Researcher: The target is a DUF1508 domain-containing protein from Bacteroidota. I have its sequence and a starting minibinder.
Target sequence: MKKPTYTIIEHEDGFNLRLLNENDELILGSTNYTTFKECEKFLATLKVHMCFQTNFCRTKNAKGKFGFEIRTCWDDLIAISNQYETRNEREEAMLEAFDSNKKAVFIYGKHPIQKPISLMHCA
Starting binder: QSAAELLREFEEYAEENGVSPEVVRYFLSMASGSTAGLRLAFEIVRRSLERERQGRRWNPDDDDD
Every statement about binding here comes from computed structure models, not from experiment. For trial 1, would Val45→Trp with Asn59→Thr hurt how this binder sticks to the target?

Modeller: Yes, it's predicted to hurt badly, so the starting design stays the best design so far. Val45, on the binder's third helix, rests against the target's Phe52, while Asn59, in the tail loop, only grazes the target's Arg58. With both replacements the model no longer settles on a clear arrangement, so there are no new contacts to compare. Tryptophan's much greater bulk at 45 may be the problem, though the pair isn't separated.

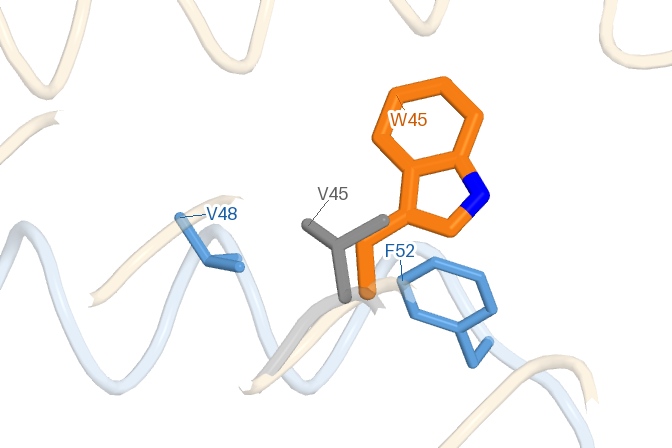
Val45→Trp near the target's Val48 and Phe52, with the old side chain in gray, the new one in orange and the target in blue. Only one of the repeated predictions is pictured each time, with dashes for its possible hydrogen bonds; the description keeps to bonds found in a majority of the models.

Researcher: In trial 2, is binding lost with Ser48→Gln and Leu49→Ile?

Modeller: Yes, predicted binding declines, and neither replacement is kept. These neighbours on the third helix both touch the target's Phe52, and Ser48 also hydrogen-bonds to the target's Asn55. The new model is too uncertain to show what replaces those contacts. Glutamine is longer than serine, so it may not fit the same small space, but the loss can't be assigned to either position.

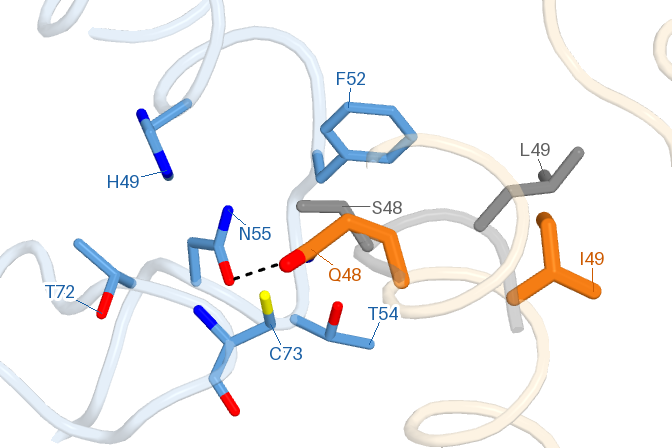
Ser48→Gln and Leu49→Ile, shown with target residues including Phe52, Asn55 and Cys73.

Researcher: Trial 3 combines Tyr26→Ala and Glu43→Arg. Does the variant bind the target less or more avidly than the best design so far?

Modeller: More avidly, by a large predicted margin, and it becomes the best design so far. On the second helix, Tyr26 touches the target's Lys47, Val48 and Cys51, and its side chain hydrogen-bonds to the backbone of Asn101. Alanine keeps only Val48, so contact counts don't explain the gain. On the third helix, residue 43 stays against the target's Trp74. Arginine's positive charge may suit that aromatic ring better than glutamate's negative one, but the two replacements are untested apart.

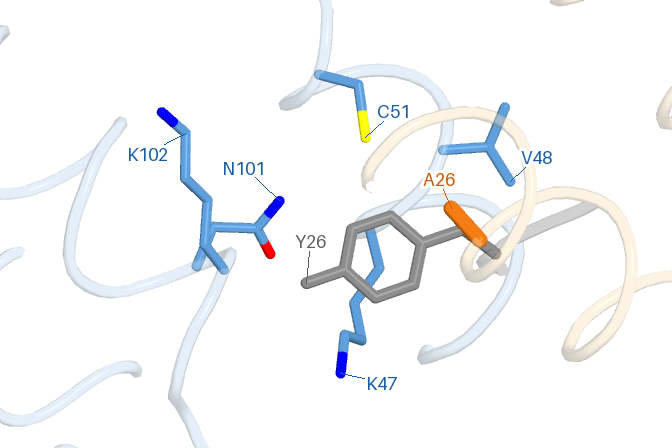
Tyr26→Ala, shown with the target's Lys47, Val48, Cys51, Asn101 and Lys102.

Researcher: In trial 4, after Arg51→Trp, Glu52→Ala and Asp64→Ile, how well does this binder bind?

Modeller: Probably far less well than before, so all three are dropped. Arg51 pairs its charge with the target's Asp75 and hydrogen-bonds to the backbone of Cys73; tryptophan keeps only a contact with Cys73. Glu52 loses its side chain's hydrogen bond to the backbone of the target's Gln53, though alanine still meets Thr54. In the tail, Asp64 gives up a salt bridge with the target's Lys60. Losing so much charge and polarity together plausibly accounts for the drop.

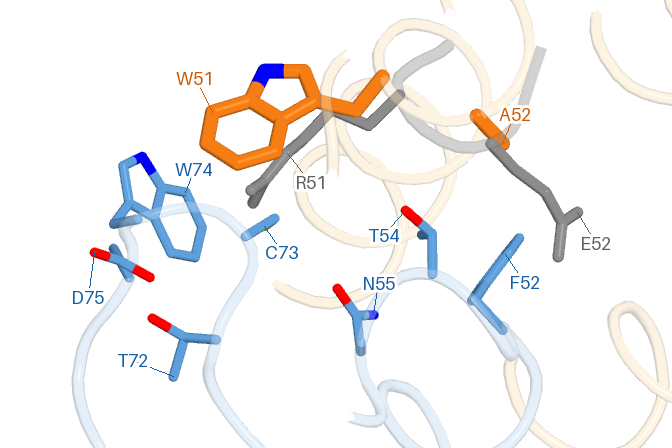
Arg51→Trp and Glu52→Ala, shown with target residues including Thr54, Cys73 and Asp75.

Researcher: For trial 5, do Arg47→Ile and Glu52→Leu confer improved recognition of the target?

Modeller: No, predicted recognition worsens, and the best design so far is unchanged. Both positions lie on the third helix. Arg47 touches the target's Cys73 and Trp74 and hydrogen-bonds to the backbone of Cys73; isoleucine keeps the touching but can't make the bond. Leucine at 52 likewise stays on Thr54 without the bond to Gln53's backbone. New contacts from the binder's Leu40 and Arg57 don't appear to make up for these lost polar links.

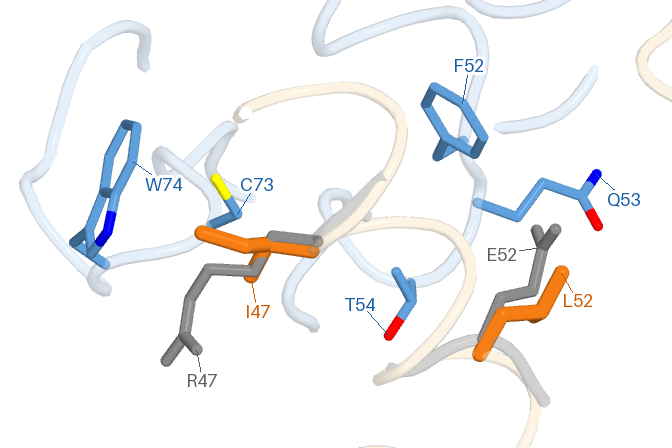
Arg47→Ile and Glu52→Leu, shown with the target's Phe52, Gln53, Thr54, Cys73 and Trp74.

Researcher: Summarise the binding consequence of trial 6, which has Val45→Phe, Ser48→Met and Arg57→Gln.

Modeller: Strongly reduced binding, by prediction; the variant is set aside. Val45 and Ser48 both sit over the target's Phe52, with Ser48 also bonded to Asn55, whereas Arg57, in the loop, has no steady partner beforehand. No dependable arrangement emerges afterwards. Two larger side chains over Phe52 may crowd the helix, but which replacement matters most is unknown.

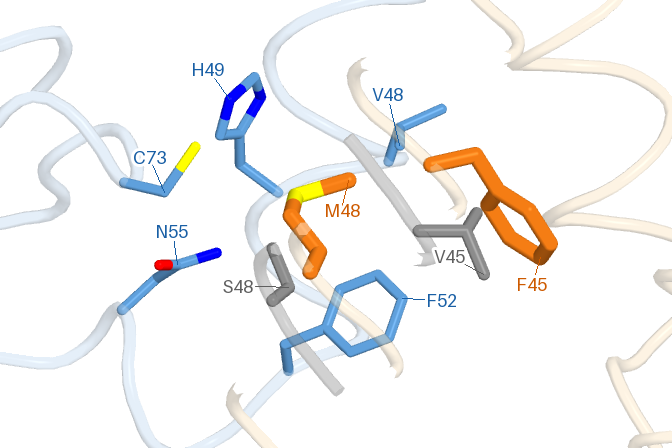
Val45→Phe and Ser48→Met, shown with target residues including Val48, Phe52 and Asn55.

Researcher: Trial 7 has Phe27→Trp, Ser48→Ile and Glu52→Ser. Would these hurt how the binder sticks to the target?

Modeller: Yes, they're predicted to hurt severely, and none is carried forward. Phe27, on the second helix, just brushes the target's Val48. Ser48 contributes its Phe52 contact and Asn55 hydrogen bond, and Glu52 its link to the backbone of Gln53. The resulting model is too unsure to trace each contact. Isoleucine can't replace serine's hydrogen bond, which may be part of the cost.

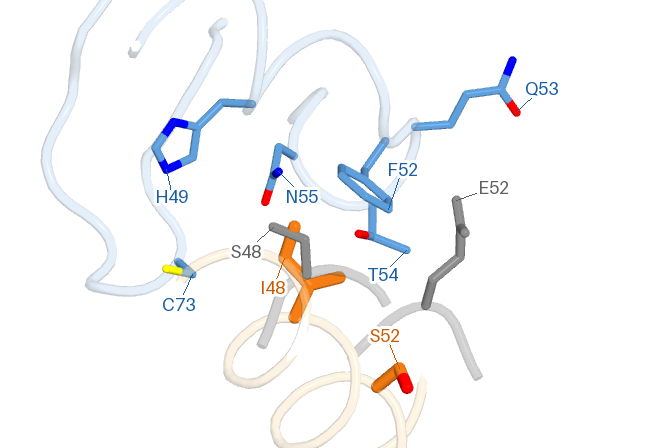
Ser48→Ile and Glu52→Ser, shown with target residues including Phe52, Gln53 and Asn55.

Researcher: In trial 8, is binding lost with Val23→Ala and Ser29→Glu?

Modeller: No, the prediction is that it's gained, and this variant becomes the best design so far. Both residues are on the second helix. The smaller alanine at 23 still meets the target's Cys51 and Phe52. Residue 29 changes more: serine scarcely reaches Ala44, while glutamate forms a salt bridge with the target's Lys47. That pairing of opposite charges is a likely contributor, though the trial doesn't isolate it.

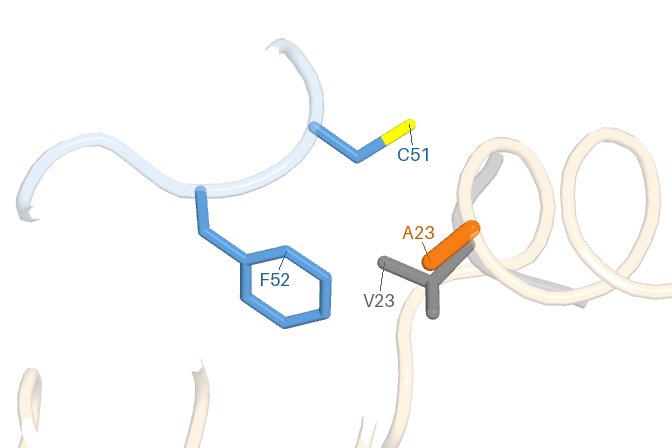
Val23→Ala, shown with the target's Cys51 and Phe52.

Researcher: Trial 9 brings Ala23→Ile, Arg47→Tyr and Leu49→Ala. Does it bind less or more avidly than the best design so far?

Modeller: Far less avidly, according to the prediction, so the best design so far remains. Isoleucine at 23 touches the same Cys51 and Phe52 as alanine does. Tyrosine at 47 stays against Cys73 and Trp74 but loses the hydrogen bond to Cys73's backbone. Alanine at 49 hardly reaches the target's Phe52, which leucine covers. The shrunken nonpolar contact and the missing bond are both plausible causes.

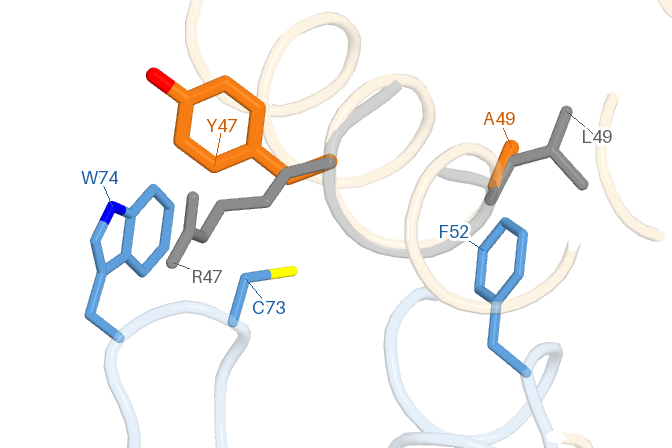
Arg47→Tyr and Leu49→Ala, shown with the target's Phe52, Cys73 and Trp74.

Researcher: After Ser2→Thr, Leu6→Ile and Glu22→Ser in trial 10, how well does this binder bind?

Modeller: Probably about as well as before; the replacements aren't adopted. Ser2, near the start of the chain, and Leu6, on the first helix, have no steady target contact in either version. Glu22, on the second helix, touches the target's Lys102, and serine still does. Contacts shift in the tail, where Arg57 gains several and Asp65 loses a salt bridge with the target's Arg87, without a clear net effect.

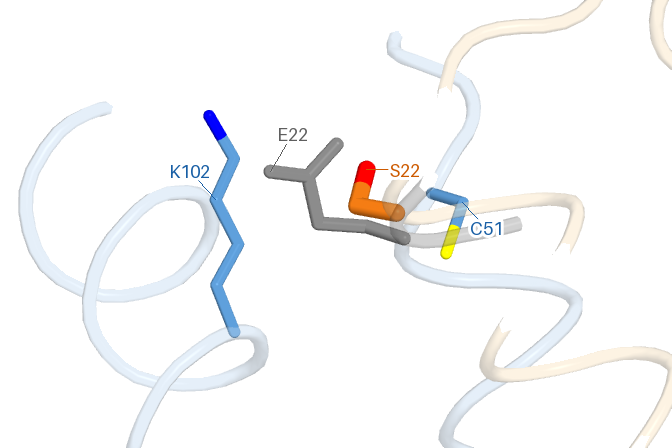
Glu22→Ser, shown with the target's Cys51 and Lys102.

Researcher: Does trial 11, with Ser48→Tyr, Asp62→Glu and Asp65→Tyr, confer improved recognition of the target?

Modeller: No, recognition is predicted to worsen greatly, and the variant is dropped. Tyrosine at 48 still covers the target's Phe52 but loses the hydrogen bond to Asn55. Nearby, Val45 and Leu49 both come away from Phe52, perhaps because the larger ring displaces them. In the tail, tyrosine at 65 loses Asp65's contacts with Lys60 and Phe66 and its salt bridge with Arg87, so position 48 may not bear all the blame.

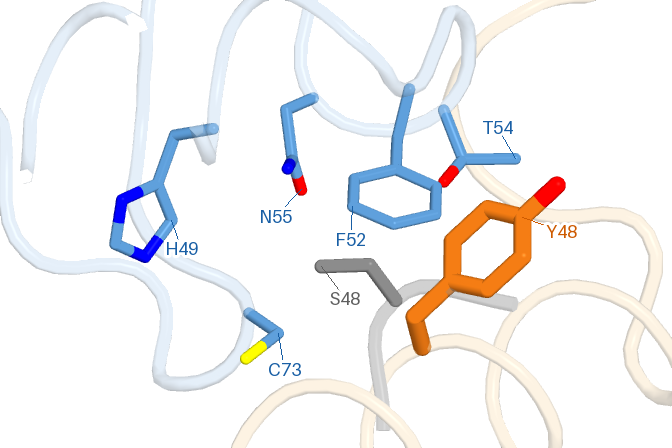
Ser48→Tyr, shown with target residues including His49, Phe52 and Asn55.

Researcher: Summarise the binding consequence of Ala23→Ser and Arg57→His in trial 12.

Modeller: Much reduced binding is predicted, and the best design so far stands. Serine at 23 keeps the target's Cys51 but loses Phe52. Histidine at 57, in the loop, makes only glancing contact, much as arginine does. Placing a polar group beside Phe52 may be unfavourable, though such a large drop from so small a replacement isn't fully explained by the contacts.

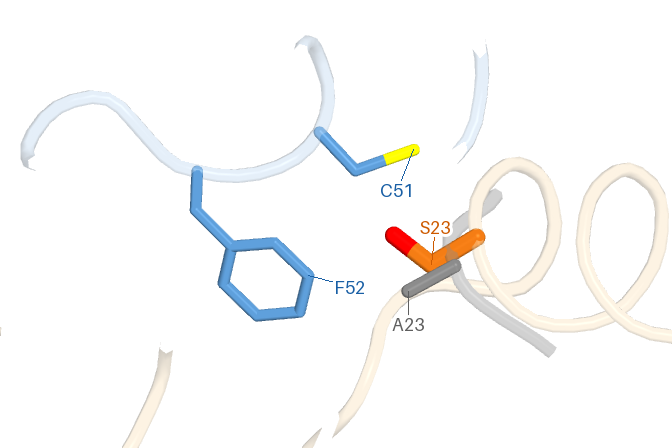
Ala23→Ser, shown with the target's Cys51 and Phe52.

Researcher: Would trial 13's Glu22→Asp, Asp62→Ser and Asp64→Gln hurt how this binder sticks to the target?

Modeller: No, likely no real effect, and the best design so far is kept. Aspartate at 22 preserves both the negative charge and the contact with the target's Lys102. In the tail, Asp62 gives up a faint touch on Arg58, and Asp64 a salt bridge with Arg90. That loss seems to cost little, perhaps because the charge pairing there is loose.

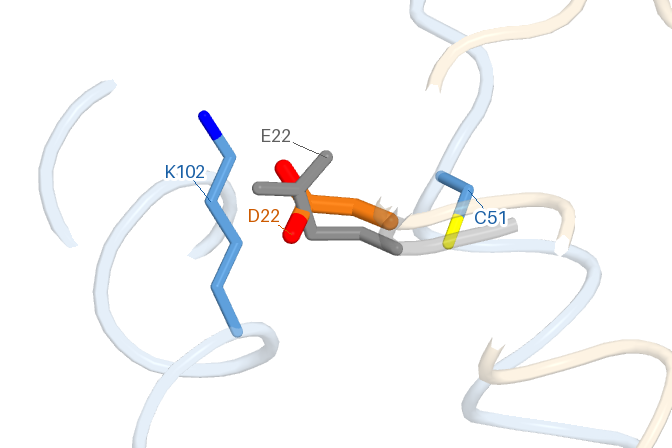
Glu22→Asp, shown with the target's Cys51 and Lys102.

Researcher: In trial 14, is binding lost with Glu22→Asp, Val45→Asn and Arg47→Met?

Modeller: Yes, binding is predicted to decline steeply, so nothing is carried forward. Val45 provides a nonpolar contact with the target's Phe52, and Arg47 touches Cys73 and Trp74 while bonding to Cys73's backbone. The new model gives no reliable view of the interface. Polar asparagine suits Phe52 less well, and methionine can't supply arginine's hydrogen bond; either could matter. Glu22→Asp looks harmless in trial 13.

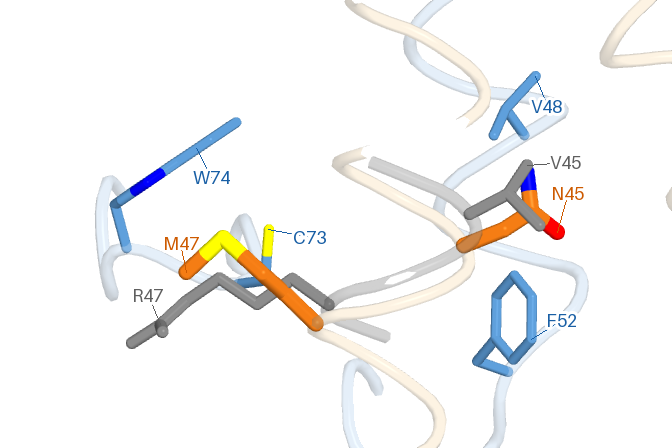
Val45→Asn and Arg47→Met, shown with the target's Val48, Phe52, Cys73 and Trp74.

Researcher: Trial 15 has Leu49→Met, Glu52→Asp and Asp65→Asn. Does it bind less or more avidly than the best design so far?

Modeller: Equally avidly, as far as the prediction can tell, so the current design is retained. Methionine at 49 still covers the target's Phe52. Aspartate at 52 keeps the negative charge, the contact with Thr54 and the bond to Gln53's backbone, and adds one to Thr54's backbone. Asparagine at 65 loses the tail's salt bridge with Arg87. Similar chemistry at 49 and 52 probably explains the small effect.

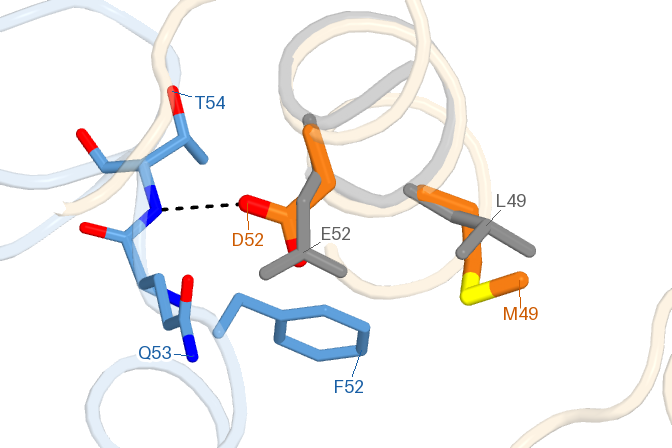
Leu49→Met and Glu52→Asp, shown with the target's Phe52, Gln53 and Thr54.

Researcher: After Glu29→Tyr and Arg51→Tyr in trial 16, how well does this binder bind?

Modeller: Probably much less well than before, and both are rejected. Tyrosine at 29 rests on the target's Ala44 and Lys47 but can't form glutamate's salt bridge with Lys47. Tyrosine at 51 still bonds to Cys73's backbone and touches Thr54, yet the salt bridge with Asp75 is gone. Two lost charge pairs are the likeliest reason, in unknown proportion.

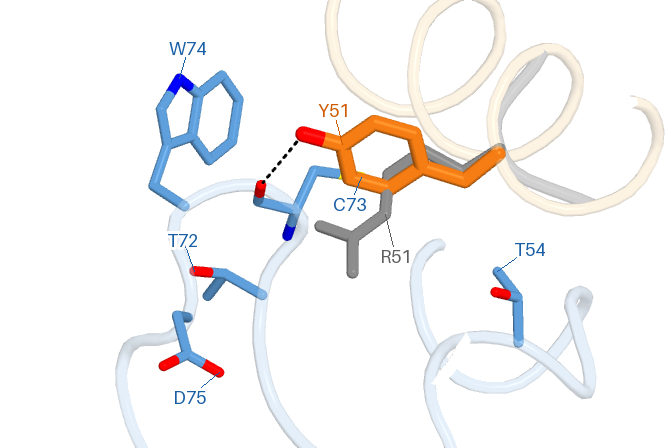
Arg51→Tyr, shown with target residues including Thr54, Cys73 and Asp75.

Researcher: Do trial 17's Ile44→Phe, Arg51→Leu and Asp64→Trp confer improved recognition of the target?

Modeller: No, predicted recognition worsens, and the best design so far is unchanged. Ile44, on the third helix, touches the target's Val48, His49, Cys73 and Trp74; phenylalanine gives up Val48 and Cys73 and gains Thr45. Leucine at 51 loses both the bond to Cys73's backbone and the charge pair with Asp75. Arg57 picks up a salt bridge with Asp75, but that doesn't seem to compensate.

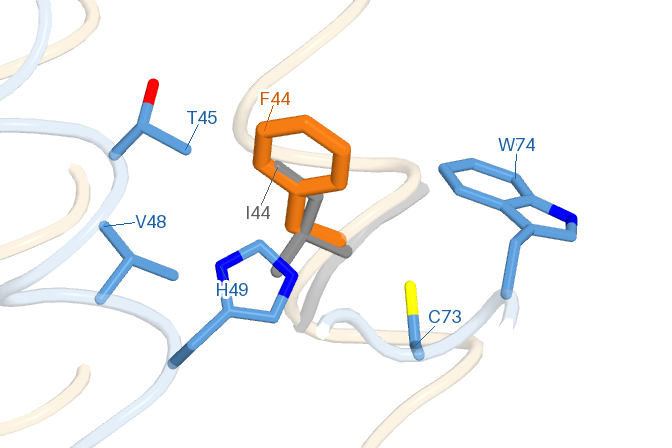
Ile44→Phe, shown with the target's Thr45, Val48, His49, Cys73 and Trp74.

Researcher: Summarise the binding consequence of Met30→Leu, Gly33→Gln and Asp61→Pro in trial 18.

Modeller: Enhanced binding is predicted, and the variant becomes the best design so far. On the second helix, leucine at 30 keeps the target's Ala44 and Val48 but loses Thr45. Glycine at 33 has no steady contact, whereas glutamine touches Lys41 and hydrogen-bonds to its backbone. Proline at 61, in the loop, now rests on Arg58. The new polar link at 33 may help most, but the three aren't separated.

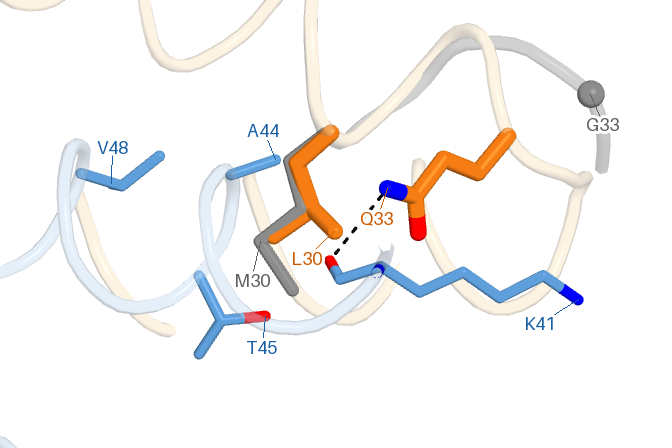
Met30→Leu and Gly33→Gln, shown with the target's Lys41, Ala44, Thr45 and Val48.

Researcher: Which design stands at the end, and how does it compare with the start?

Modeller: The trial 18 variant is the overall best, predicted to bind far better than the starting design. It carries Val23→Ala, Tyr26→Ala, Ser29→Glu, Met30→Leu, Gly33→Gln, Glu43→Arg and Asp61→Pro.
Final binder: QSAAELLREFEEYAEENGVSPEAVRAFLELASQSTAGLRLAFRIVRRSLERERQGRRWNPPDDDD

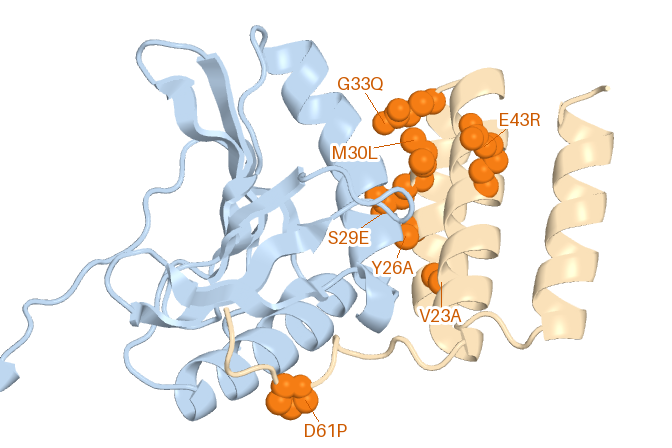
The whole final complex, with the target in pale blue, the binder in pale orange and the side chains that differ from the start as orange spheres.

Researcher: What does this target want from a binder?

Modeller: The predictions favor two binder helices carrying the interface. On the third, Val45, Ser48 and Leu49 gather around the target's Phe52. Keep 45 modest and nonpolar, since Trp, Phe and Asn all appear in losing variants. Keep 48 small and able to hydrogen-bond to Asn55; Gln, Met, Ile and Tyr all accompany losses. At 49, Leu or Met seems acceptable, while Ala and Ile occur in weaker variants.

Along the same helix, favor arginine at 47 and 51, for the Cys73 backbone and, at 51, Asp75. Every substitute tried there coincides with a decline. Position 52 wants an acidic side chain: Asp is tolerated, but Ala, Leu and Ser come with losses. Ile44 looks better than Phe, and Arg43 suits Trp74.

On the second helix, position 23 favors small, nonpolar alanine over Val, Ile or Ser. Glutamate at 29 can pair with Lys47, and glutamine at 33 can reach Lys41's backbone. Ala26 and Leu30 also belong to improved variants. Position 22 is forgiving, as are several acidic tail residues. Most of these lessons come from combined replacements, so they are leanings to test one at a time. Above all, avoid bulk around Phe52 and avoid giving up the charged and polar links beside it.